Side-chain preferences of a minibinder against a NifU family Fe-S cluster assembly protein

A loop phenylalanine, set directly beside a cysteine, is the most distinctive residue of this site on the SUF system NifU family Fe-S cluster assembly protein from Chloroflexota. Around it lie glycine-containing loops and helices that mix arginines with hydrophobic side chains. Every structure and every judgement of binding here comes from computation, not measurement.

Target sequence: MDALYREAILDHYRHPRHKGTLDAADIHYHDSNPFCGDEIAIDLKVEDGKVVDAAFDGRGCAISQATASMLMEEVIGRTLDELKTWDKEYVLEMLGIEIGPVRLKCALLPLKVLKAGVWGLDEWPE

Starting minibinder, 94 residues: GELEEFRRFFRSIPPKDVSSLIEEKLDEFEEAVEEVHDVEDYDMLSGRVRRAVMRKIRNNEDLDAEEKFILEERFDNLMDFFREEFQEFLEENQ

Predicted structure:
């Protein structure tokens, strides 16, 4: 039943976690979705290949903002190598509701920004 | 059918300025899409329509967070329906 997932999404939209910026972030990346006009920026602090702090900023529809908020909680304590393996299925499982193709573009923007920032330290993002 | 159910929802639930914009953009989209013959042009047209609608919903001061989430979801479900119909149209006219 997706009622619990929907309530979690609404909670993250109403009360975004880690919204803002980090002083002296090791990773800072931003992008937008021209389809919906959403904008997401992500800051990460990294120690010994692990994320020790994270923040996001931006604006957009509920699904993109909630996804960014959820991702900020998920990345703390993860290695950069782990983050490189995250894909759309990780985001869809995290959201837990059915996402059609139109909303998927907005739902994936925070992951796109996160991975582009992480890959930008080593290689060109996917 | 499904389009009539979506239009009824958008007419009756949101504030009037939001529902009026949605009606206007859906009417414009339905007329414009008749001249569209490939997916790239379709996605550009539908993207413009979606951006206008989502901006109106997001900026409305009388809608709370849950109402915005539901309206955005319902509109995107309608846009998914339109895209599927457009793809079927392309396949039938190939």
């Amino acid at each position: 039943m997706d009622a619990l997932y929907r309530e979690a999404i609404l909670d993250h939209y109403r009360h975004p976690r880690h919204k803002g910026t980090l002083d002296a972030a090791d990773i800072h990346y931003h992008d937008s979705n021209p389809f919906c006009g959403d904008e997401i920026a992500i800051d990460l602090k990294v120690e010994d290949g692990k994320v020790v702090d994270a923040a996001f900023d931006g604006r957009g529809c509920a699904i993109s903002q909630a996804t960014a908020s959820m991702l900020m909680e998920e990345v703390i304590g993860r290695t950069l190598d782990e983050l490189k393996t995250w894909d759309k299925e990780y985001v869809l499982e995290m959201l837990g509701i059915e996402i059609g193709p139109v909303r998927l573009k907005c739902a994936l923007l925070p992951l796109k920004v996160l991975k582009a920032g992480v890959w930008g330290l080593d290689e060109w993002p996917e | 059918g499904e389009l009539e159910e979506f239009r009824r929802f958008f007419r009756s639930i949101p504030p009037k300025d939001v529902s009026s914009l949605i009606e206007e953009k859906l009417d414009e989209f339905e007329e414009a899409v008749e001249e569209v013959h490939d997916v790239e042009d379709y996605d550009m047209l539908s993207g413009r329509v979606r951006r206008a609608v989502m901006r109106k919903i997001r900026n409305n001061e009388d809608l709370d967070a849950e109402e915005k989430f539901i309206l955005e979801e319902r509109f995107d479900n309608l846009m998914d329906f339109f895209r599927e119909e457009f793809q079927e149209f392309l396949e039938e006219n190939q």

The binder meets the target with two helices. Helix 3 lies against the target's F35 and C36, while helix 4 runs from its L10, Y13 and R14, past A62, to V102 and R103. Each mutant is made from, and compared with, the best design so far, and mutations always refer to the binder.

1. R58Q+E66V makes the modelled interface deteriorate sharply. Binder R58 and E66 had formed salt bridges with target D38 and R14, respectively. Neutral replacements cannot keep these, which may explain why no reliable binding arrangement emerges.

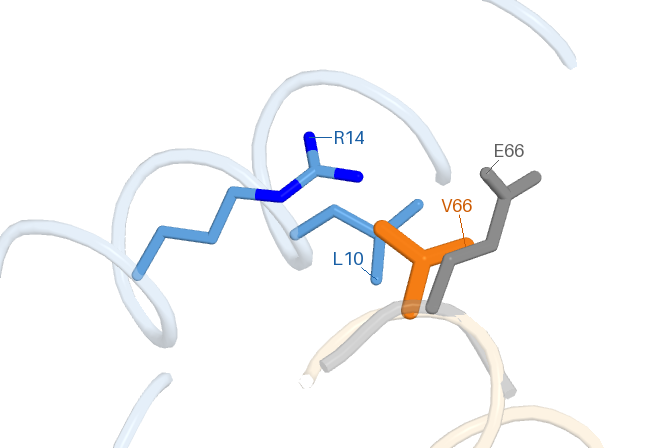
E66V beside target L10 and R14, with the old side chain gray, the new one orange and target residues blue. The close-ups each come from a single predicted structure, whose polar contacts are dashed; only those that persist from model to model count as bonds in the text.

2. R50Y+A65H leaves the modelled interface about as good as before and is not kept. The tyrosine retains the arginine's contacts with target F35 and V102 and adds C36 and C106, while the histidine reaches target R14 as well as Y13. The added contacts bring no net benefit.

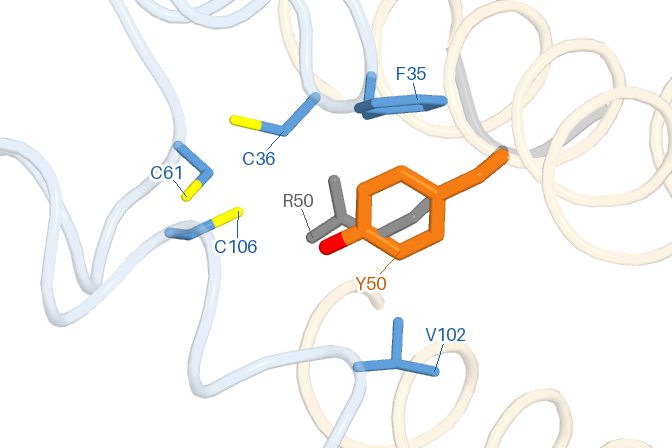
R50Y among target F35, C36, V102 and C106.

3. D43W+R50V+R51F+E66M is expected to be a weaker binder. Binder F51 only grazes target F35 and loses the arginine's hydrogen bond to the P34 backbone. The methionine keeps target L10 but forfeits the R14 salt bridge, and the tryptophan finds no stable partner. New packing around target V102 apparently cannot repay these losses.

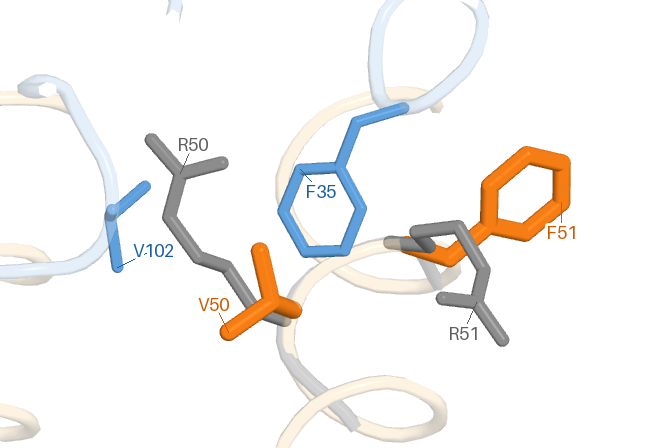
R51F+R50V near target F35 and V102.

4. With E73H+D80S, the modelled interface deteriorates greatly, and the binder's placement becomes uncertain. Binder E73 had paired with target R6 and R103, and D80 had hydrogen-bonded to the target's V102 backbone. Losing either carboxylate could be responsible.

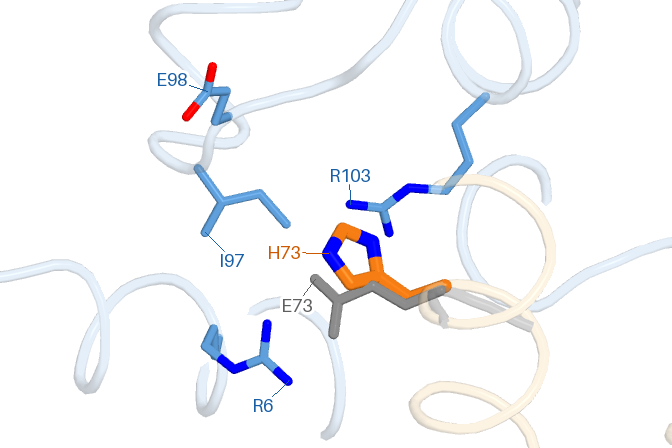
E73H near target R6 and R103.

5. A65P+E66L+I70Q+D76N is expected to be a much weaker binder, with no dependable docking. It removes acids beside target R14 and R103 and puts proline where alanine touched Y13. Lost charge pairing and a disturbed helix are both plausible causes.

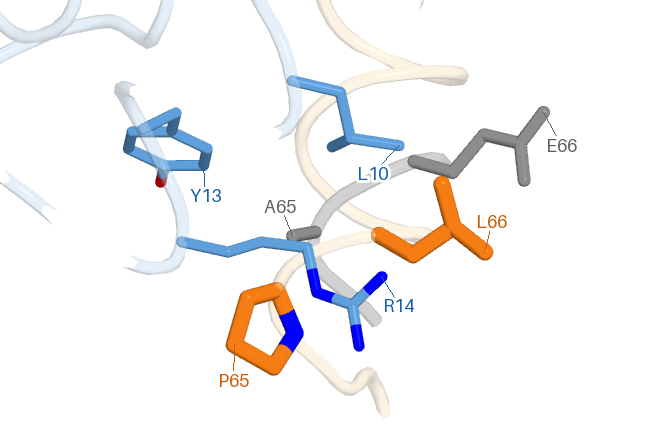
A65P+E66L beside target L10, Y13 and R14.

6. R50W+A65W+E66W+E73L causes a large deterioration, leaving no trustworthy model of the complex. The two glutamates had engaged target R6, R14 and R103. Bulky hydrophobic groups probably suit these arginines poorly and may also crowd the interface.

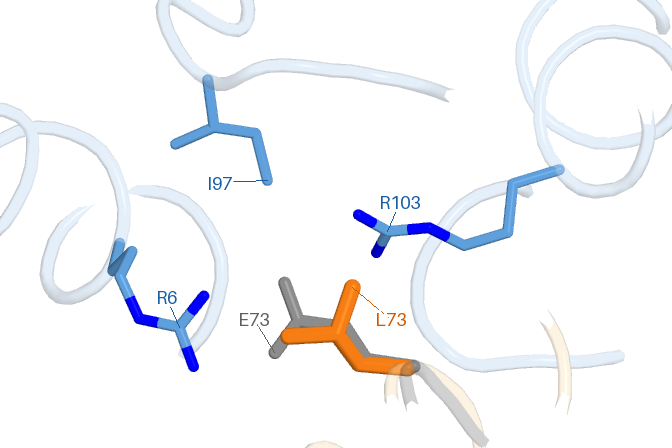
E73L near target R6, I97 and R103.

7. Much weaker binding is predicted for F69L+E73D+D76R+D80E, whose position on the target is unresolved. The binder gives up the ring that lay against target I9, L10 and A62, and gains a positive charge where aspartate met target R103. The two acid swaps preserve charge but alter reach, which may matter too.

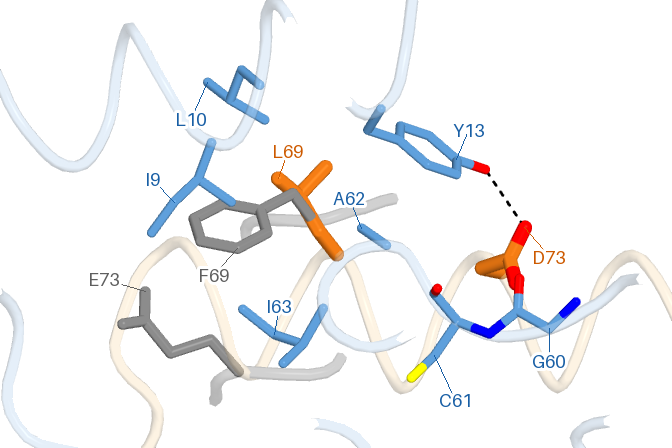
F69L+E73D with target I9, L10, Y13 and A62.

8. For R51L+E66T+I70D+D80L, the modelled interface deteriorates severely and no convincing fit remains. Leucine side chains cannot hydrogen-bond to the target backbone at P34 or V102, and threonine cannot replace the salt bridge to R14. Several polar anchors probably disappear together.

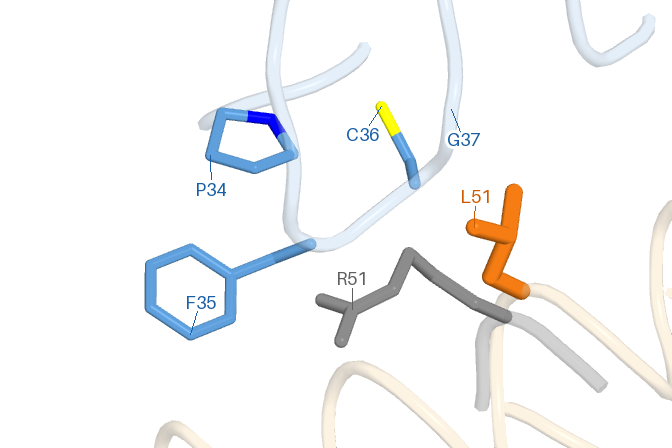
R51L beside target P34, F35, C36 and G37.

9. F6Y+R58E+F69Y+I70T improves the modelled interface and becomes the best design so far. Binder E58 trades a salt bridge with target D38 for one with R59 and hydrogen-bonds to the C61 backbone, although D38 is now a nearby like charge. Binder Y69 keeps the old ring contacts, extends to target R6 and hydrogen-bonds to R103. Binder T70 hydrogen-bonds to target R6, which isoleucine scarcely reached, while binder Y6 has no lasting contact. The new polar interactions probably help, but their contributions cannot be separated.

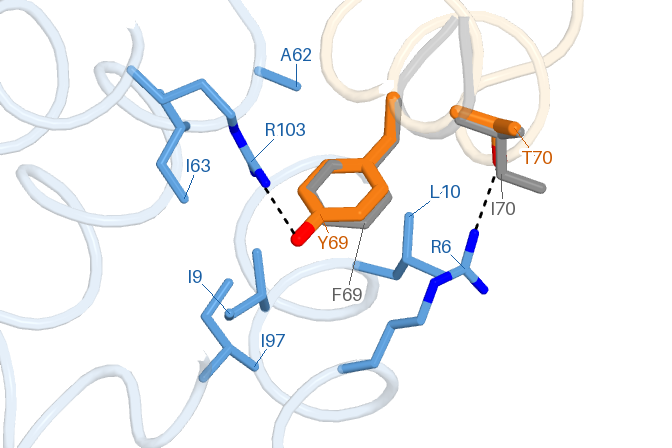
F69Y+I70T among target R6, I9, L10, A62 and R103.

10. N59D+L71I+E72K+D80S is expected to be a far weaker binder and cannot be placed reliably. The first two positions had no persistent target contact. Suspicion therefore falls on binder E72 and D80, which had hydrogen-bonded to the target backbone at A62 and V102.

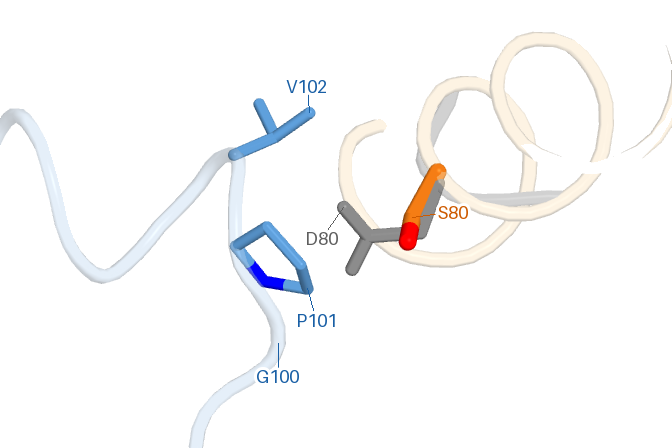
D80S beside target G100, P101 and V102.

11. After E72D+M79H, the modelled interface deteriorates drastically and loses its defined geometry. Aspartate may be too short to reach the target's A62 backbone as glutamate did. Alternatively, histidine may be a poor substitute for methionine against the hydrophobic target V102.

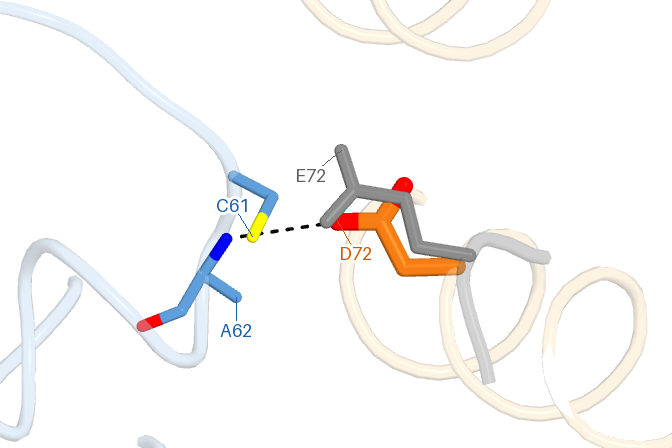
E72D next to target C61 and A62.

12. D43G+E72Q+E73I+D76R gives a much weaker predicted binder with no settled orientation. Four acids vanish, including the salt-bridge partner of target R103, and an arginine arrives beside that same residue. An electrostatic mismatch is a likely explanation.

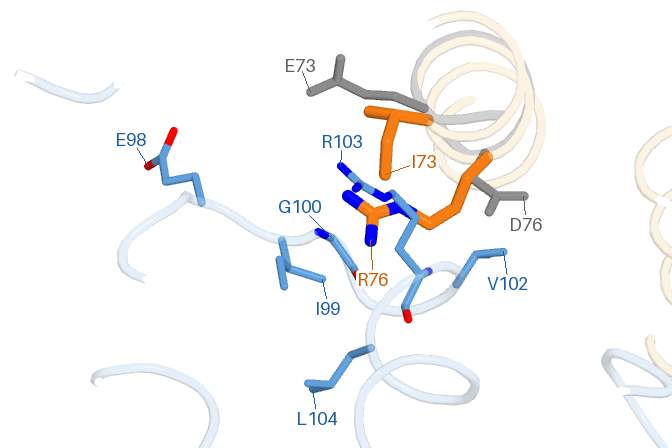
D76R+E73I near target G100, V102 and R103.

13. A65T+E66V+E72D+D76N makes the modelled interface deteriorate so far that new contacts cannot be assigned. Binder E66 had been bridging target R6 and R14, which valine cannot do. The shortened acid at binder position 72, shared with mutant 11, is another suspect.

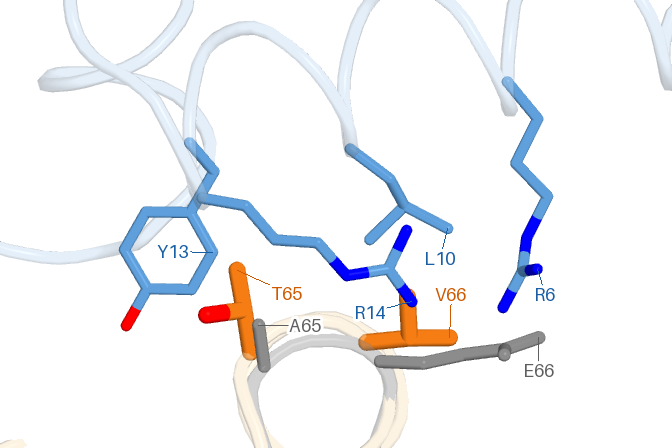
E66V+A65T with target R6, L10, Y13 and R14.

14. R50Y+E58M+A65P+Y69F is expected to be a much weaker binder, although it still docks. Methionine retains contact with target G60 but loses the R59 salt bridge and the C61 hydrogen bond, while phenylalanine loses target R103. This supports the inference that these polar contacts helped mutant 9, though the other two mutations may also contribute.

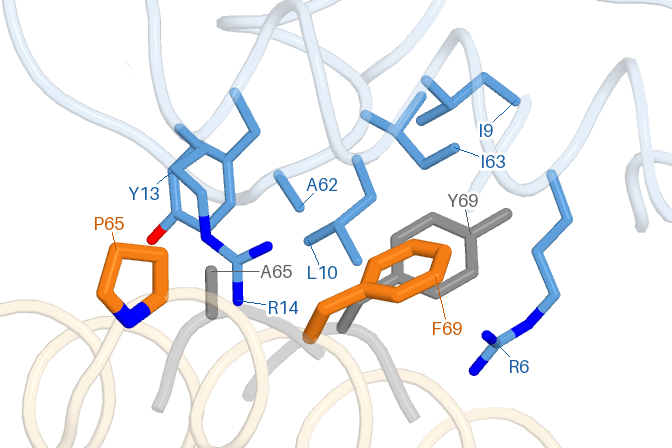
Y69F+A65P among target R6, I9, L10, Y13 and R14.

15. With E58L+Y69Q, the modelled interface deteriorates steeply, and no credible complex results. Leucine cannot pair with target R59, and glutamine lacks the broad ring that covered target I9, L10 and A62. Either loss could account for the result.

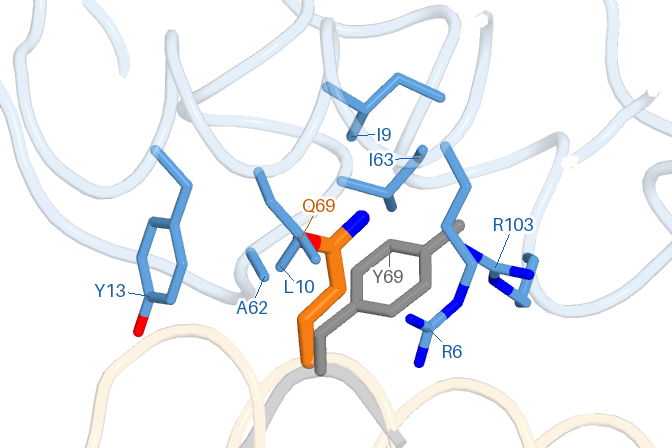
Y69Q near target I9, L10, A62 and R103.

16. Far weaker binding is expected of E73Y+D76I, whose docking is indeterminate. Both acids had rested against target R103, the glutamate forming a salt bridge. Uncharged replacements presumably leave that arginine poorly compensated.

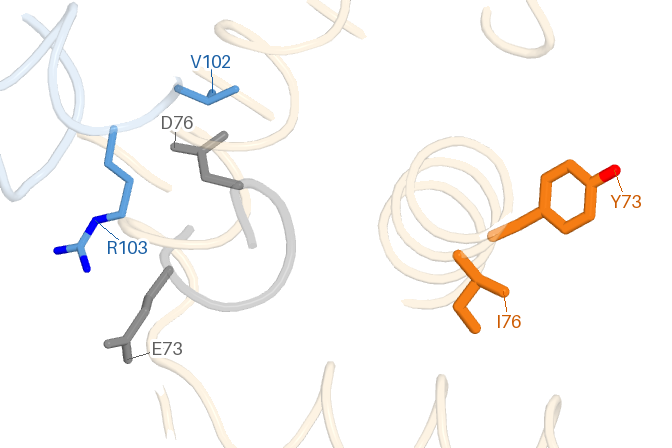
E73Y+D76I beside target V102 and R103.

17. A65H+R83L is expected to be a stronger binder, and both mutations are carried forward. Histidine adds target R14 to alanine's contact with Y13, and leucine settles against target P101, whereas arginine had no regular partner. Since A65H also appears in the neutral mutant 2, the leucine's hydrophobic contact is an attractive explanation, but neither mutation is tested alone.

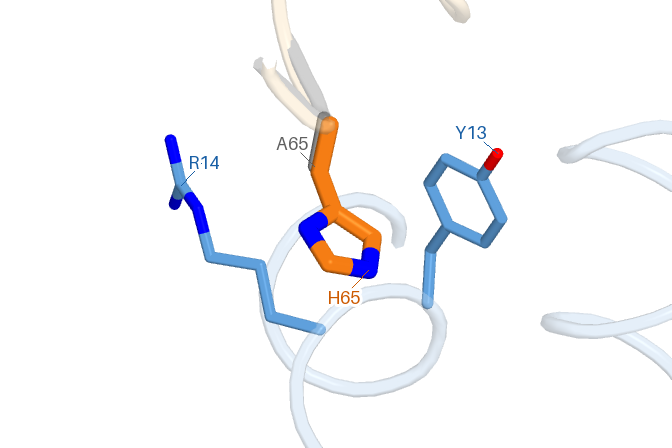
A65H beside target Y13 and R14.

18. D43E+E66R+D76W+L83Y brings a large deterioration of the modelled interface. Binder R66 pairs with target E7, but abandons the salt bridges to R6 and R14 and sits near the latter's positive charge. Binder position 43 also loses its salt bridge to target K105. The aromatic residues add packing around target C36, V102 and C106, apparently too little to compensate.

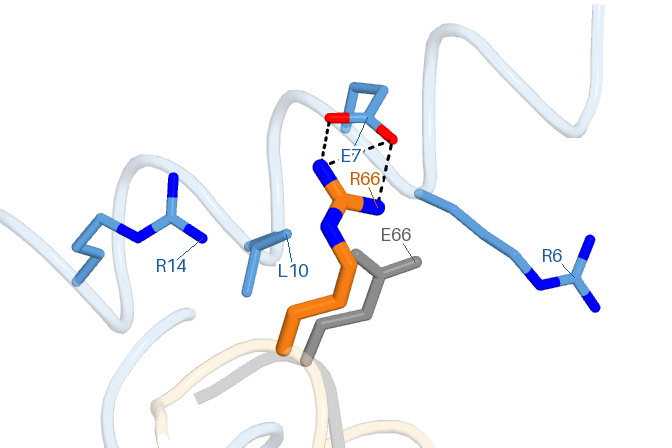
E66R among target R6, E7, L10 and R14.

19. R50V+K68F+D76S+L83A is expected to be a weaker binder. Valine meets target F35 and V102, phenylalanine covers Y13, C61 and A62, and serine stays against V102 and R103. However, alanine no longer reaches target P101, and binder M79 loses target V102. These losses, or the missing charge at binder position 76, may outweigh the gains.

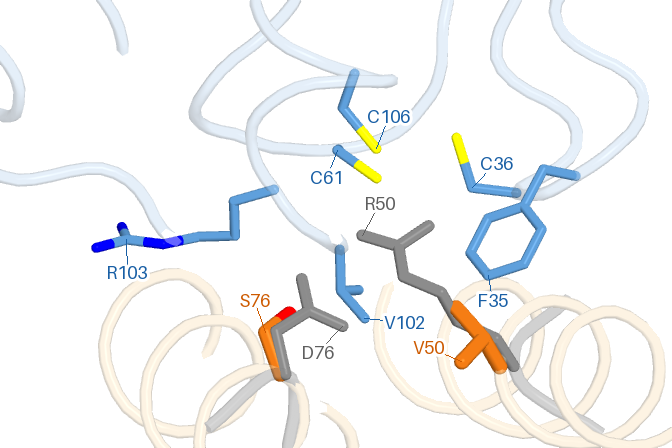
R50V+D76S with target F35, V102 and R103.

The best design overall is mutant 17, which differs from the start by F6Y+R58E+A65H+F69Y+I70T+R83L. Its interface is modelled with confidence, and it is expected to be a much stronger binder than the starting design.

Final sequence: GELEEYRRFFRSIPPKDVSSLIEEKLDEFEEAVEEVHDVEDYDMLSGRVRRAVMRKIENNEDLDHEEKYTLEERFDNLMDFFLEEFQEFLEENQ

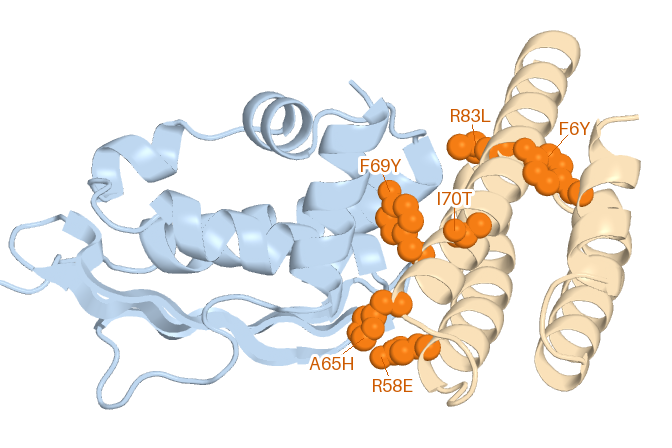
The final complex, with the target pale blue, the binder pale orange and side chains that differ from the start as orange spheres.

For this target, the predictions favor an acidic face on binder helix 4. E66 and E73 pair with target R6, R14 and R103, binder D76 lies against that last arginine, and binder E72 and D80 hydrogen-bond to the target backbone. Among these acids, the preferred design places tyrosine at 69 over target I9, L10 and A62, threonine at 70 toward R6, histidine at 65 against Y13 and R14, and hydrophobic side chains at 79 and 83 against V102 and P101. On binder helix 3, it uses arginine at 51 to hold the target's F35 loop, and acids at 43 and 58 to meet target K105 and R59.

Because the mutations come in groups, each positional preference remains an inference. Taken together, the predictions argue against neutralizing or reversing the helix 4 acids, treating aspartate and glutamate as interchangeable, or exchanging polar anchors for hydrophobic bulk.